Substitutions in a minibinder against prefoldin subunit 5

The target is prefoldin subunit 5 from Cnidaria: MAAGEAVELSQLQIPHLENLRSQLEEEVKLLGDSMSQLKIAQQKFGDSKENVKKLINKESGKPILVPLTSSMYVPGTLENTTSVLVNIGTGYFVEKGLKEAEEYFGRKVDLVTKQLELLQPKLIEKHKLRQAVQDMLSAKVQAQVQAQLGAIPAKT

The starting binder is: GPPYTVPVELSEGVVVPVKLVADDLEFISESEEDGETRKLYRYKDVRFETVRSADGSEYEIRVLQ

Predicted starting complex, target first:
Amino acid sequence: MAAGEAVELSQLQIPHLENLRSQLEEEVKLLGDSMSQLKIAQQKFGDSKENVKKLINKESGKPILVPLTSSMYVPGTLENTTSVLVNIGTGYFVEKGLKEAEEYFGRKVDLVTKQLELLQPKLIEKHKLRQAVQDMLSAKVQAQVQAQLGAIPAKT
Amino acid sequence: GPPYTVPVELSEGVVVPVKLVADDLEFISESEEDGETRKLYRYKDVRFETVRSADGSEYEIRVLQ
Repeated sequence: MAAGEAVELSQLQIPHLENLRSQLEEEVKLLGDSMSQLKIAQQKFGDSKENVKKLINKESGKPILVPLTSSMYVPGTLENTTSVLVNIGTGYFVEKGLKEAEEYFGRKVDLVTKQLELLQPKLIEKHKLRQAVQDMLSAKVQAQVQAQLGAIPAKT
Repeated sequence: GPPYTVPVELSEGVVVPVKLVADDLEFISESEEDGETRKLYRYKDVRFETVRSADGSEYEIRVLQ
């Protein structure tokens, strides 16, 4: 916790602190949503990498069930394949060899992982600042209430 | 007649050929619309179609109501 931030916050009035808190709450939400979307993408790229890896390690003719509905599947077998079609993020699928596809998805996982590593400390910093603003706001509100109560005679 | 080979997406962005071999699988029709090739099948009481883009780069399996 930076002491300089606490001193600067203590100079802000209640309406300013309330606005700052709302702004920080919105920023925390946006960062959190972005990280949530990146985690979803990370999982999807990881799953695709593992599926390609299984194709490398398995013989053709493996039975597979192709889902049509939540309760109905069509039986089939994986064709013997040396390649797959990979969505490269432009709406186009590109044919890639199995090893090349595995490496492609590995690079996508690494890219998303690095983005998450960059965003995590920013989110932590915003959470900390929001908490400091909330603490200062609470203290100023309490002080204002005490000042108003001090104008009323104390109980006997 | 079976078997029919269709593209199947195993996971998002990964499409592989799958040979469908079920006894109750029927090919109904093939058509082209808006540059897409559509093949209609029936498996038991469910109809589905495969849709493939004109350049062959995209595909979809749609269950029909």

All structures and binding effects here are model predictions, and experiments might show something different.

Q: In the starting design, our first reference, binder strand residue Val15 pairs its backbone with target Leu85 and packs against Leu85 and Phe93. On other strands, Phe48 touches target Leu68 and Glu58 touches target Gly91. What does p.Val15Tyr/p.Phe48Ser/p.Glu58Phe do?

A: It is predicted to be very harmful. No reliable bound arrangement emerges. Serine may leave Leu68 uncovered, or tyrosine may crowd the strand pairing.

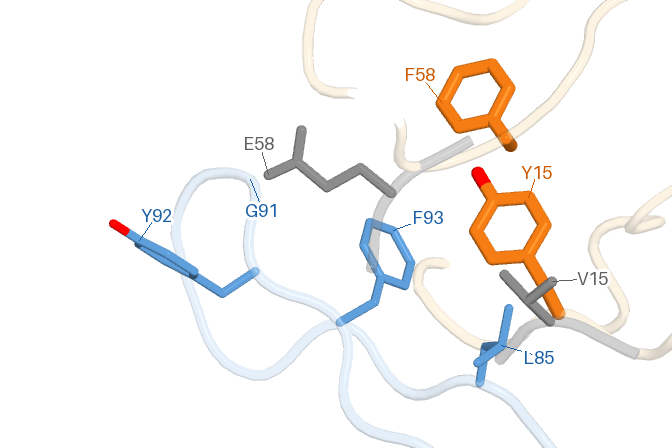
The p.Val15Tyr/p.Glu58Phe sites near target Leu85, Gly91 and Phe93, with old side chains gray, new ones orange and target residues blue. In every panel, a dashed line is a polar contact in that particular model; only those that persist from model to model count as bonds in the text.

Q: Among the binder's strand residues, Val16 contacts target Val84, Lys19 contacts target Thr77 and Glu79, and Lys39 has no steady partner. How does p.Val16Ile/p.Lys19Arg/p.Lys39Arg fare?

A: The trial is predicted to be neutral, so the reference stays. These positions keep the same partners, as might be expected when hydrophobic character and charge are preserved.

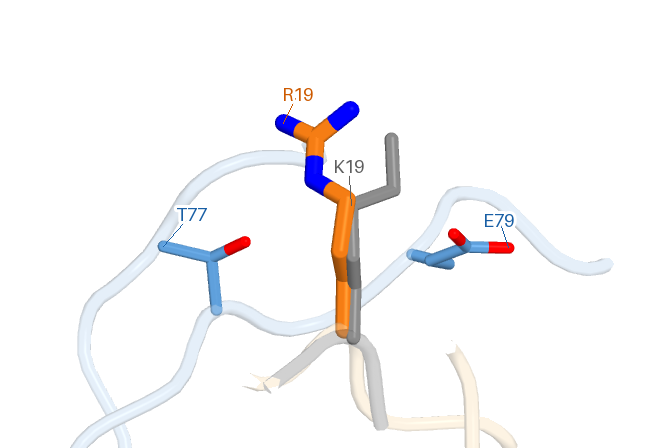
Substitution p.Lys19Arg with target Thr77 and Glu79.

Q: Binder strand residues Pro17 and Val63 touch target Glu79 and Leu68, respectively, while loop residue Val21 grazes target Pro75 and Gly76. What follows from p.Pro17Phe/p.Val21Thr/p.Val63Ala?

A: The set is predicted to be helpful and becomes the reference. Phe17 keeps the backbone bond to target Glu79 and reaches Leu85, Thr21 hydrogen-bonds to the backbone of target Pro75, and Ala63 makes little contact. The added packing and bonding may outweigh that loss.

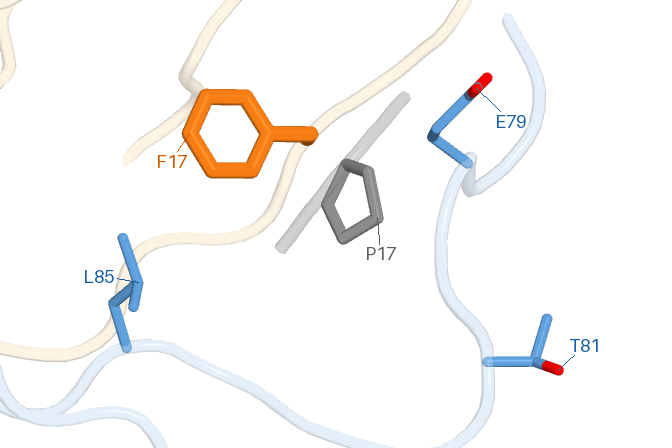
Substitution p.Pro17Phe with target Glu79, Thr81 and Leu85.

Q: Gly13, in a binder loop, makes a backbone hydrogen bond with target Asn87. What is the effect of p.Gly13Ser?

A: This substitution is predicted to be harmful. Ser13 keeps the bond and touches target Phe105, but binder Ser11 and Glu12 lose hydrogen bonds to target Asn51 and Ser48. The turn probably needs glycine's backbone freedom.

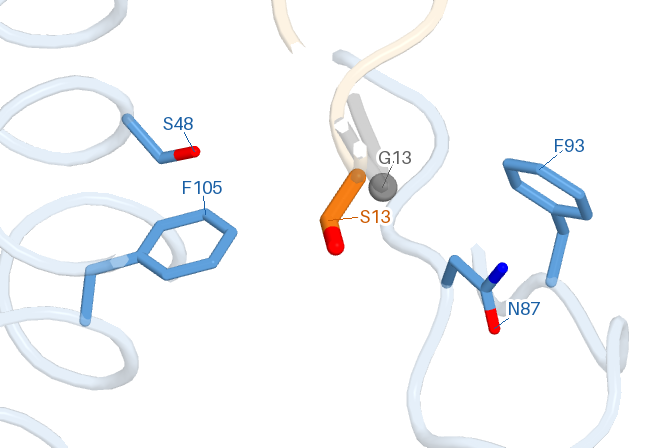
Substitution p.Gly13Ser with target Ser48, Asn87 and Phe105.

Q: Binder strand residue Val16 now rests against target Leu78 and Val84. What does p.Val16Ile do alone?

A: It is predicted to be helpful, and is carried forward. Ile16 only grazes target Leu55, Ile64, Leu78 and Val84, and contacts elsewhere both come and go. Isoleucine suits such hydrophobic surroundings, but the contacts do not clearly explain the gain.

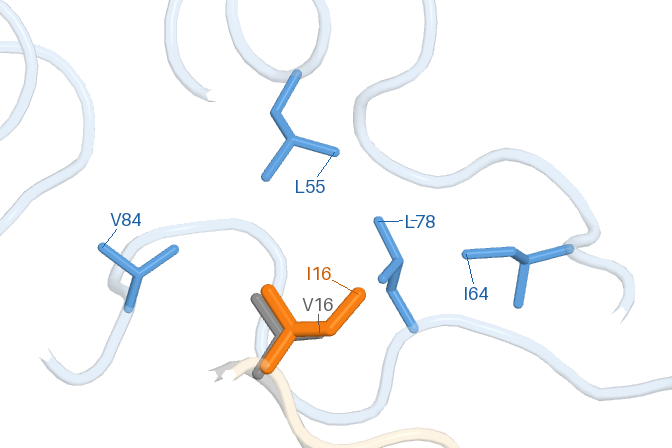
Substitution p.Val16Ile with target Leu55, Ile64, Leu78 and Val84.

Q: Binder strand residue Phe48 covers target Leu68, loop residue Asp55 touches target Tyr92, and strand residue Tyr59 meets target Leu85 and Phe93. What about p.Phe48His/p.Asp55Glu/p.Tyr59Phe?

A: The combination is predicted to be severely harmful, leaving no dependable model of the complex. As in the first trial, position 48 becomes more polar, which may suit Leu68 poorly, though neither trial isolates it.

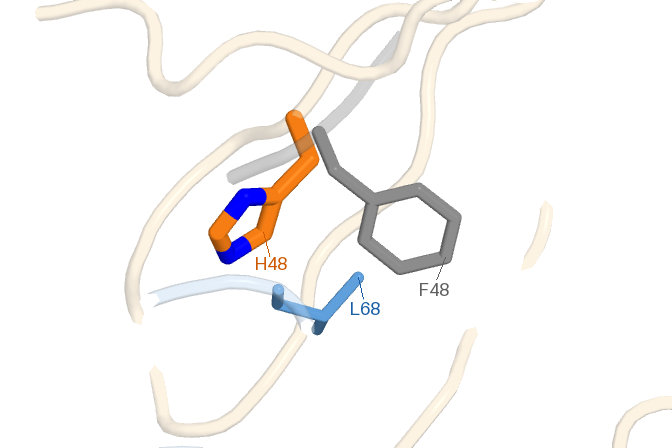
Substitution p.Phe48His, overlaid on the reference pose, with target Leu68.

Q: Binder loop residue Glu12 forms a salt bridge with target Lys44. On the binder's strands, Val18 touches target Ile64, Val66, Gly76 and Thr77; Val46 touches Leu68, Thr69 and Met72; and Ile61 touches Leu68. How does p.Glu12Asp/p.Val18Ala/p.Val46Ile/p.Ile61Val compare?

A: It is predicted to be far more harmful than helpful, falling well below the reference. Asp12 loses the salt bridge, Ala18 keeps only target Ile64, Ile46 keeps only Met72, and Val61 barely reaches Leu68. Thinner packing across the interface is a likely cause.

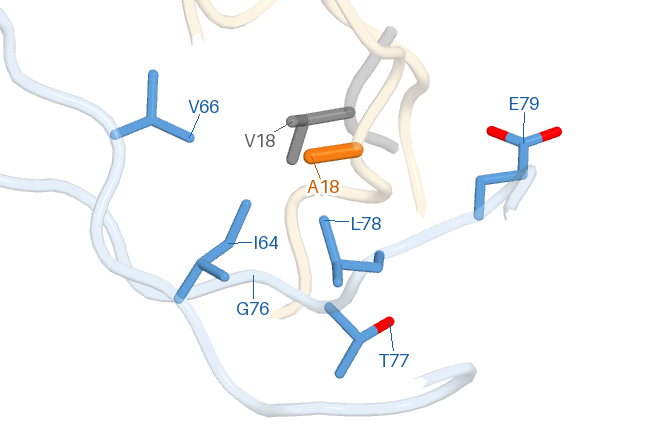
Substitution p.Val18Ala with target Ile64, Val66, Gly76 and Thr77.

Q: The binder's Glu12 and Gly13 hold its turn against target Lys44, Ser48 and Asn87, while strand residues Val18 and Leu20 cover target Ile64, Val66 and Val74. What happens with p.Glu12Lys/p.Gly13Met/p.Val18Ala/p.Leu20Ile?

A: This is predicted to be very harmful, and the binder cannot be placed with confidence. Lys12 could repel target Lys44, methionine could strain the turn, and alanine offers less packing surface.

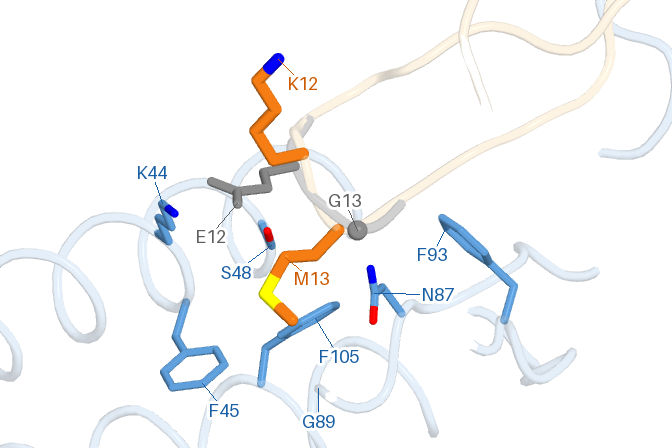
The p.Glu12Lys/p.Gly13Met sites with target Lys44, Ser48 and Asn87.

Q: Binder strand residues Thr5 and Val8 touch target Glu79 and Val66, Val18 lies against target Ile64 and Val66, and Ala63 grazes target Leu68. What comes of p.Thr5Val/p.Val8Ile/p.Val18Glu/p.Ala63Lys?

A: With no trustworthy pose, the trial is predicted to be strongly harmful. Placing charges beside hydrophobic target residues, particularly at binder position 18, is a plausible reason.

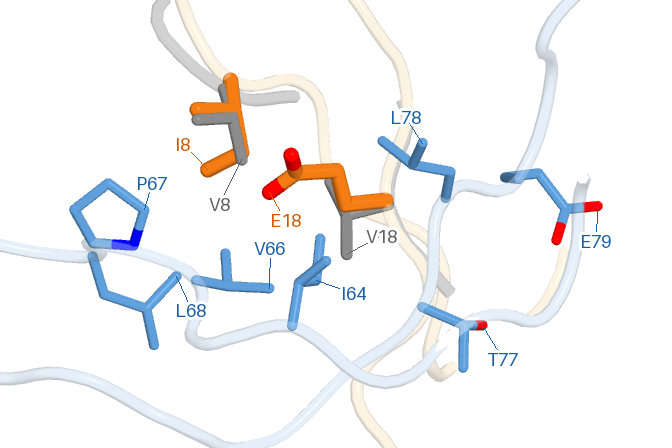
The p.Val8Ile/p.Val18Glu sites with target Ile64, Val66 and Leu68.

Q: Binder strand residue Leu10 leans on target Asn51 and Leu55. In the binder's loops, Glu12, Gly13 and Ser57 meet target Lys44, Asn87 and Tyr92, respectively. What does p.Leu10Asn/p.Glu12Gln/p.Gly13Asn/p.Ser57Leu do?

A: The effect is predicted to be very harmful. Asn10 and Leu57 make only faint contact, Gln12 trades the salt bridge for a hydrogen bond, and Asn13 presses on target Asn87 and Phe105. Losing leucine's packing and glycine's flexibility may both matter.

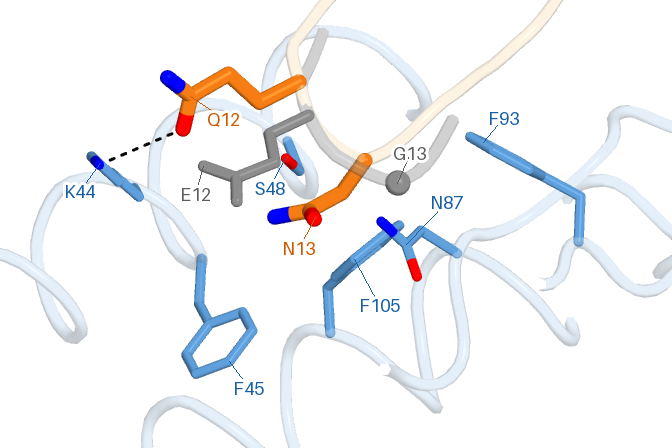
The p.Glu12Gln/p.Gly13Asn sites with target Lys44, Asn87 and Phe105.

Q: On the binder's strands, Val14 contacts target Val84 and Phe105, Glu58 has no steady partner, and Ile61 contacts target Leu68. How does p.Val14Ile/p.Glu58Leu/p.Ile61Phe fare?

A: It is predicted to be harmless but no real improvement, and the reference stands. Ile14 adds target Ser48, Phe61 adds Val66, and Leu58 finds no partner. Lost contacts at binder Glu12 and Val18 may offset the gains.

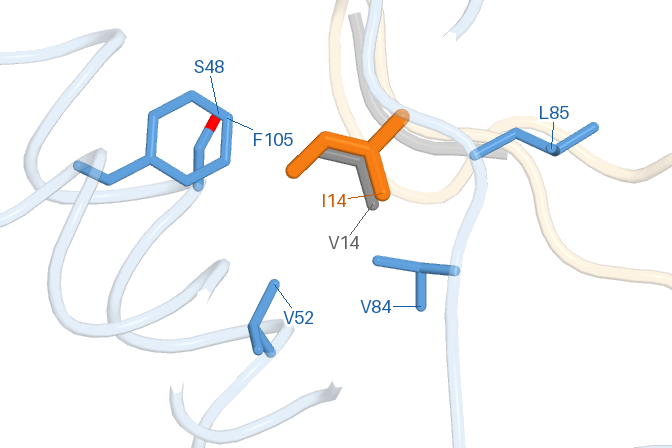
Substitution p.Val14Ile with target Ser48, Val84 and Phe105.

Q: The binder's own Lys44, in a loop, touches target Met72, while strand residue Glu58 remains without a steady partner. What about p.Lys44Arg/p.Glu58Lys?

A: The pair is predicted to be helpful and gives a new reference. Arg44 still touches target Met72, and Lys58 has no lasting contact. The contacts do not explain the benefit, although the added positive charge might contribute.

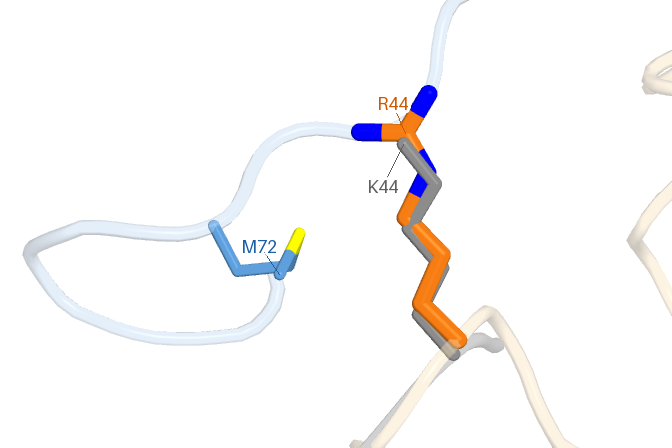
Substitution p.Lys44Arg with target Met72.

Q: Binder Val14 sits against target Val84 and Phe105, and Val18, on the same strand, against target Val66, Gly76 and Thr77. What is the effect of p.Val14Lys/p.Val18Ile?

A: Together they are predicted to be very harmful. Lys14 adds target Val52 and Ile18 adds Ile64 and Leu78, but binder residues 10 to 12 lose packing on the target's helix. A charge among hydrophobic residues probably costs more than extra contacts return.

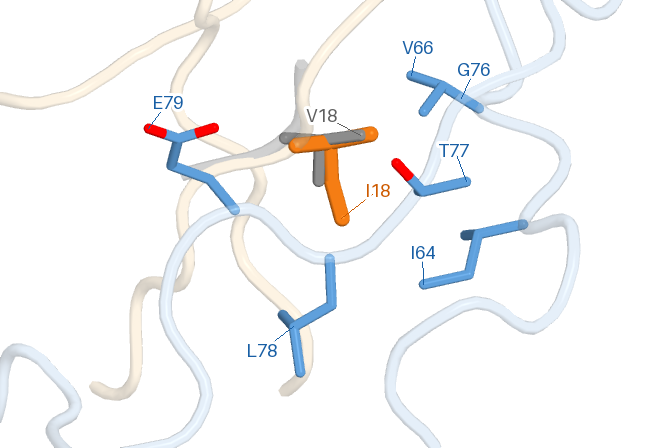
Substitution p.Val18Ile with target Ile64, Val66 and Leu78.

Q: Among binder strand residues, Phe17 meets target Glu79 and Leu85; Tyr43 covers Leu68, Met72 and Val74; Tyr59 meets Leu85 and Phe93; and Ala63 grazes Leu68 and Thr69. What follows from p.Phe17Tyr/p.Tyr43Val/p.Tyr59Ile/p.Ala63Tyr?

A: This set is predicted to be severely harmful. Tyr17 and Ile59 keep their hydrophobic partners and Tyr63 packs on target Leu68 and Thr69, but Val43 retains only Val74. Removing the broad ring at position 43 may be the main cost.

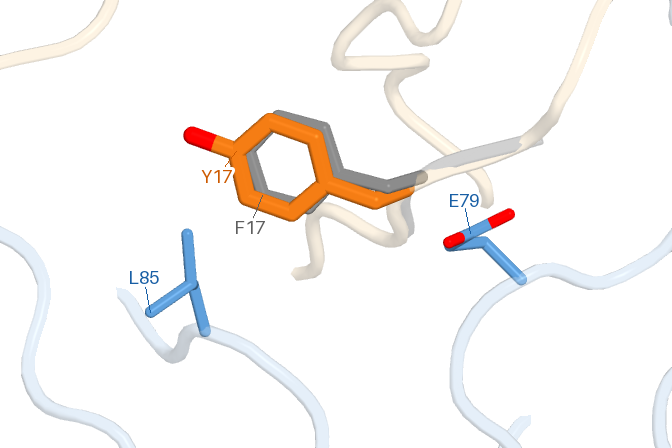
Substitution p.Phe17Tyr with target Glu79 and Leu85.

Q: Binder strand residue Ser11 hydrogen-bonds to target Asn51, loop residues Glu12 and Gly56 engage target Lys44 and Phe93, and strand residue Ile61 grazes target Val66 and Leu68. How does p.Ser11Ala/p.Glu12Pro/p.Gly56Glu/p.Ile61Leu compare?

A: It is predicted to be helpful and becomes the reference. Ala11 packs on target Ser48 and Asn51, while Pro12 gives up the salt bridge but makes a backbone hydrogen bond to Ser48. Glu56 keeps the backbone bond to target Phe93, and Leu61 touches only lightly. Proline may stiffen the turn in a useful shape.

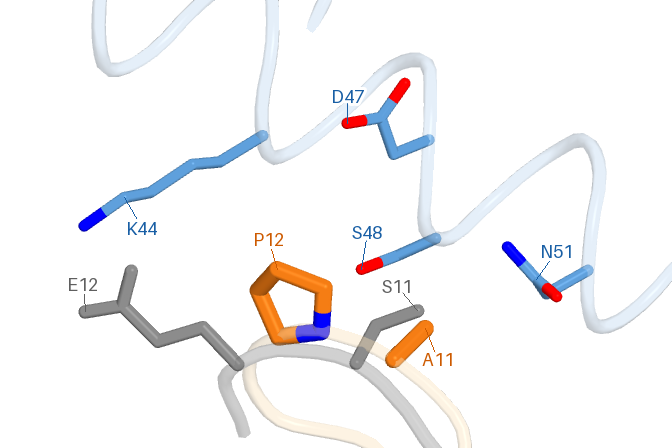
The p.Ser11Ala/p.Glu12Pro sites with target Lys44, Ser48 and Asn51.

Q: On the binder's strands, Ala11 faces target Ser48 and Asn51, Ile16 meets Leu78 and Val84, Lys19 meets Thr77 and Glu79, and Ala63 grazes Leu68. What does p.Ala11Lys/p.Ile16Val/p.Lys19Tyr/p.Ala63Ile do?

A: The trial is predicted to be very harmful. Partners change little, with Tyr19 even adding a hydrogen bond to target Glu79 and Ile63 packing on Leu68. Contacts leave the drop unexplained, though the set undoes the earlier gain at position 16 and removes a positive charge beside Glu79.

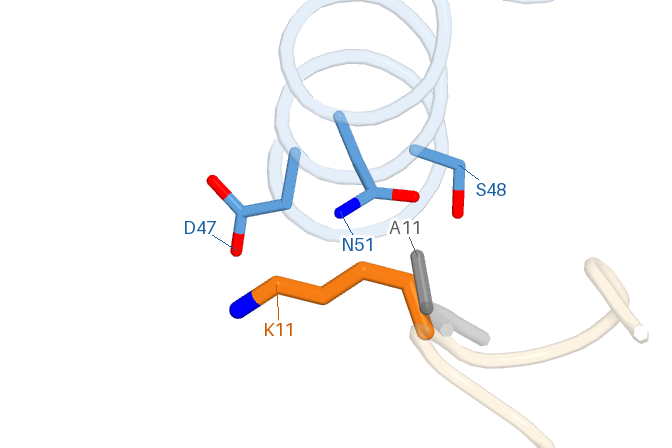
Substitution p.Ala11Lys with target Asp47, Ser48 and Asn51.

Q: Binder loop residues Pro12, Arg44 and Glu56 contact target Lys44, Met72 and Phe93, respectively, and strand residue Phe17 touches target Leu85. What happens with p.Pro12Glu/p.Phe17Pro/p.Arg44Lys/p.Glu56Gly?

A: Restoring these starting residues is predicted to be strongly harmful. Glu12 regains its salt bridge and Pro17 contacts target Glu79 instead of Leu85, while Lys44 and Gly56 keep the same partners. The salt bridge apparently cannot make up for the other changes.

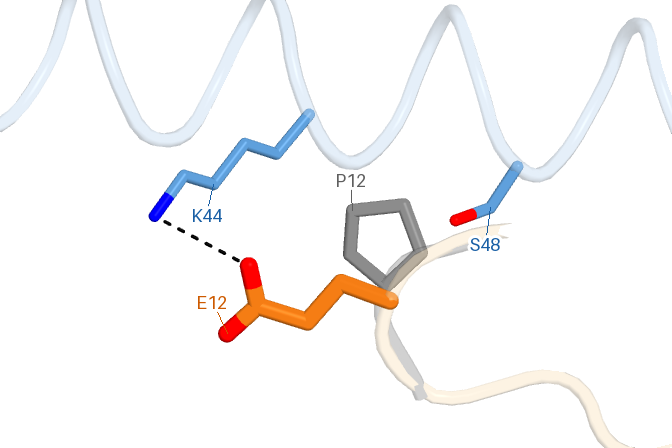
Substitution p.Pro12Glu with target Lys44 and Ser48.

Q: On the binder's strands, Leu10 touches target Asn51 and Leu55; Val14 touches Val52, Val84 and Phe105; Val15 touches Leu85 and Phe93; and Lys58 has no steady partner. How does p.Leu10Tyr/p.Val14Phe/p.Val15Trp/p.Lys58Val fare?

A: It is predicted to be very harmful. Phe14 reaches more of the target, but Tyr10 loses Leu55, Trp15 loses packing on Leu85, and Val58 barely makes contact. Binder Asp55 and Glu56 also let go of target Tyr92 and Phe93, suggesting that the large rings disturb the fit.

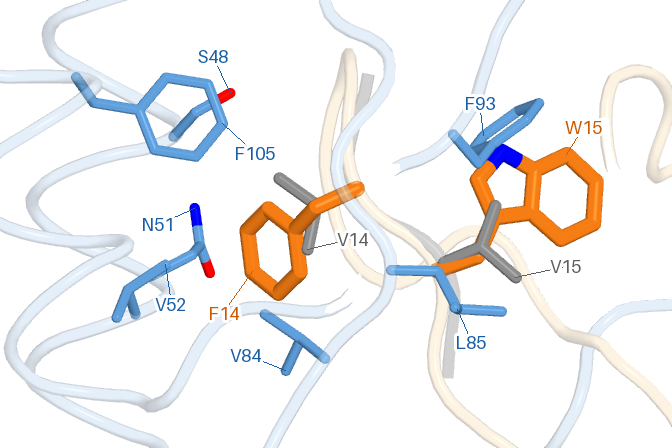
The p.Val14Phe/p.Val15Trp sites with target Val52, Val84, Leu85 and Phe93.

The best design overall comes from the p.Ser11Ala/p.Glu12Pro/p.Gly56Glu/p.Ile61Leu trial and is predicted to bind far better than the start: GPPYTVPVELAPGVVIFVKLTADDLEFISESEEDGETRKLYRYRDVRFETVRSADESKYELRALQ

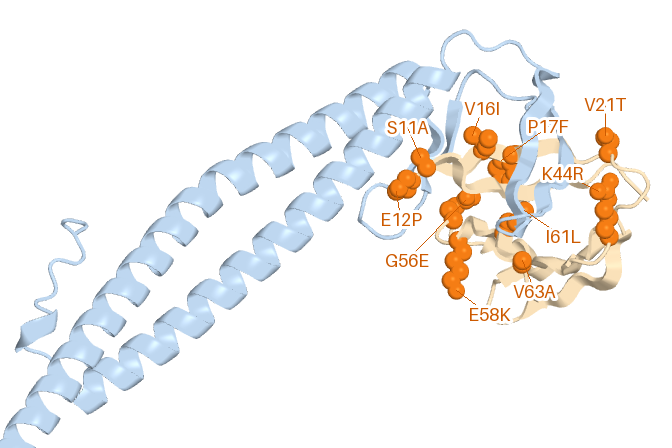
The final complex, with the target pale blue, the binder pale orange and side chains that differ from the start as orange spheres.

The predictions favor a binder whose residues 13 to 19 make backbone bonds to target Asn87, Leu85 and Thr77. Along this stretch they favor compact hydrophobic side chains, with valine at 14, 15 and 18 and isoleucine at 16, plus Phe17 against target Leu85. The preceding turn does best with Ala11, Pro12 and Gly13, and needs no salt bridge to target Lys44. Binder Tyr43, Val46 and Phe48 cover the hydrophobic patch around target Leu68 and Met72, while Leu10 meets target Leu55 and Tyr59 meets Leu85 and Phe93.

The predictions argue against replacing binder Gly13, putting charge at 14 or 18, placing large rings at 14 or 15, and making 43 or 48 smaller or more polar. Only the preferences at 13 and 16 rest on single substitutions, so the others are inferences from combined changes.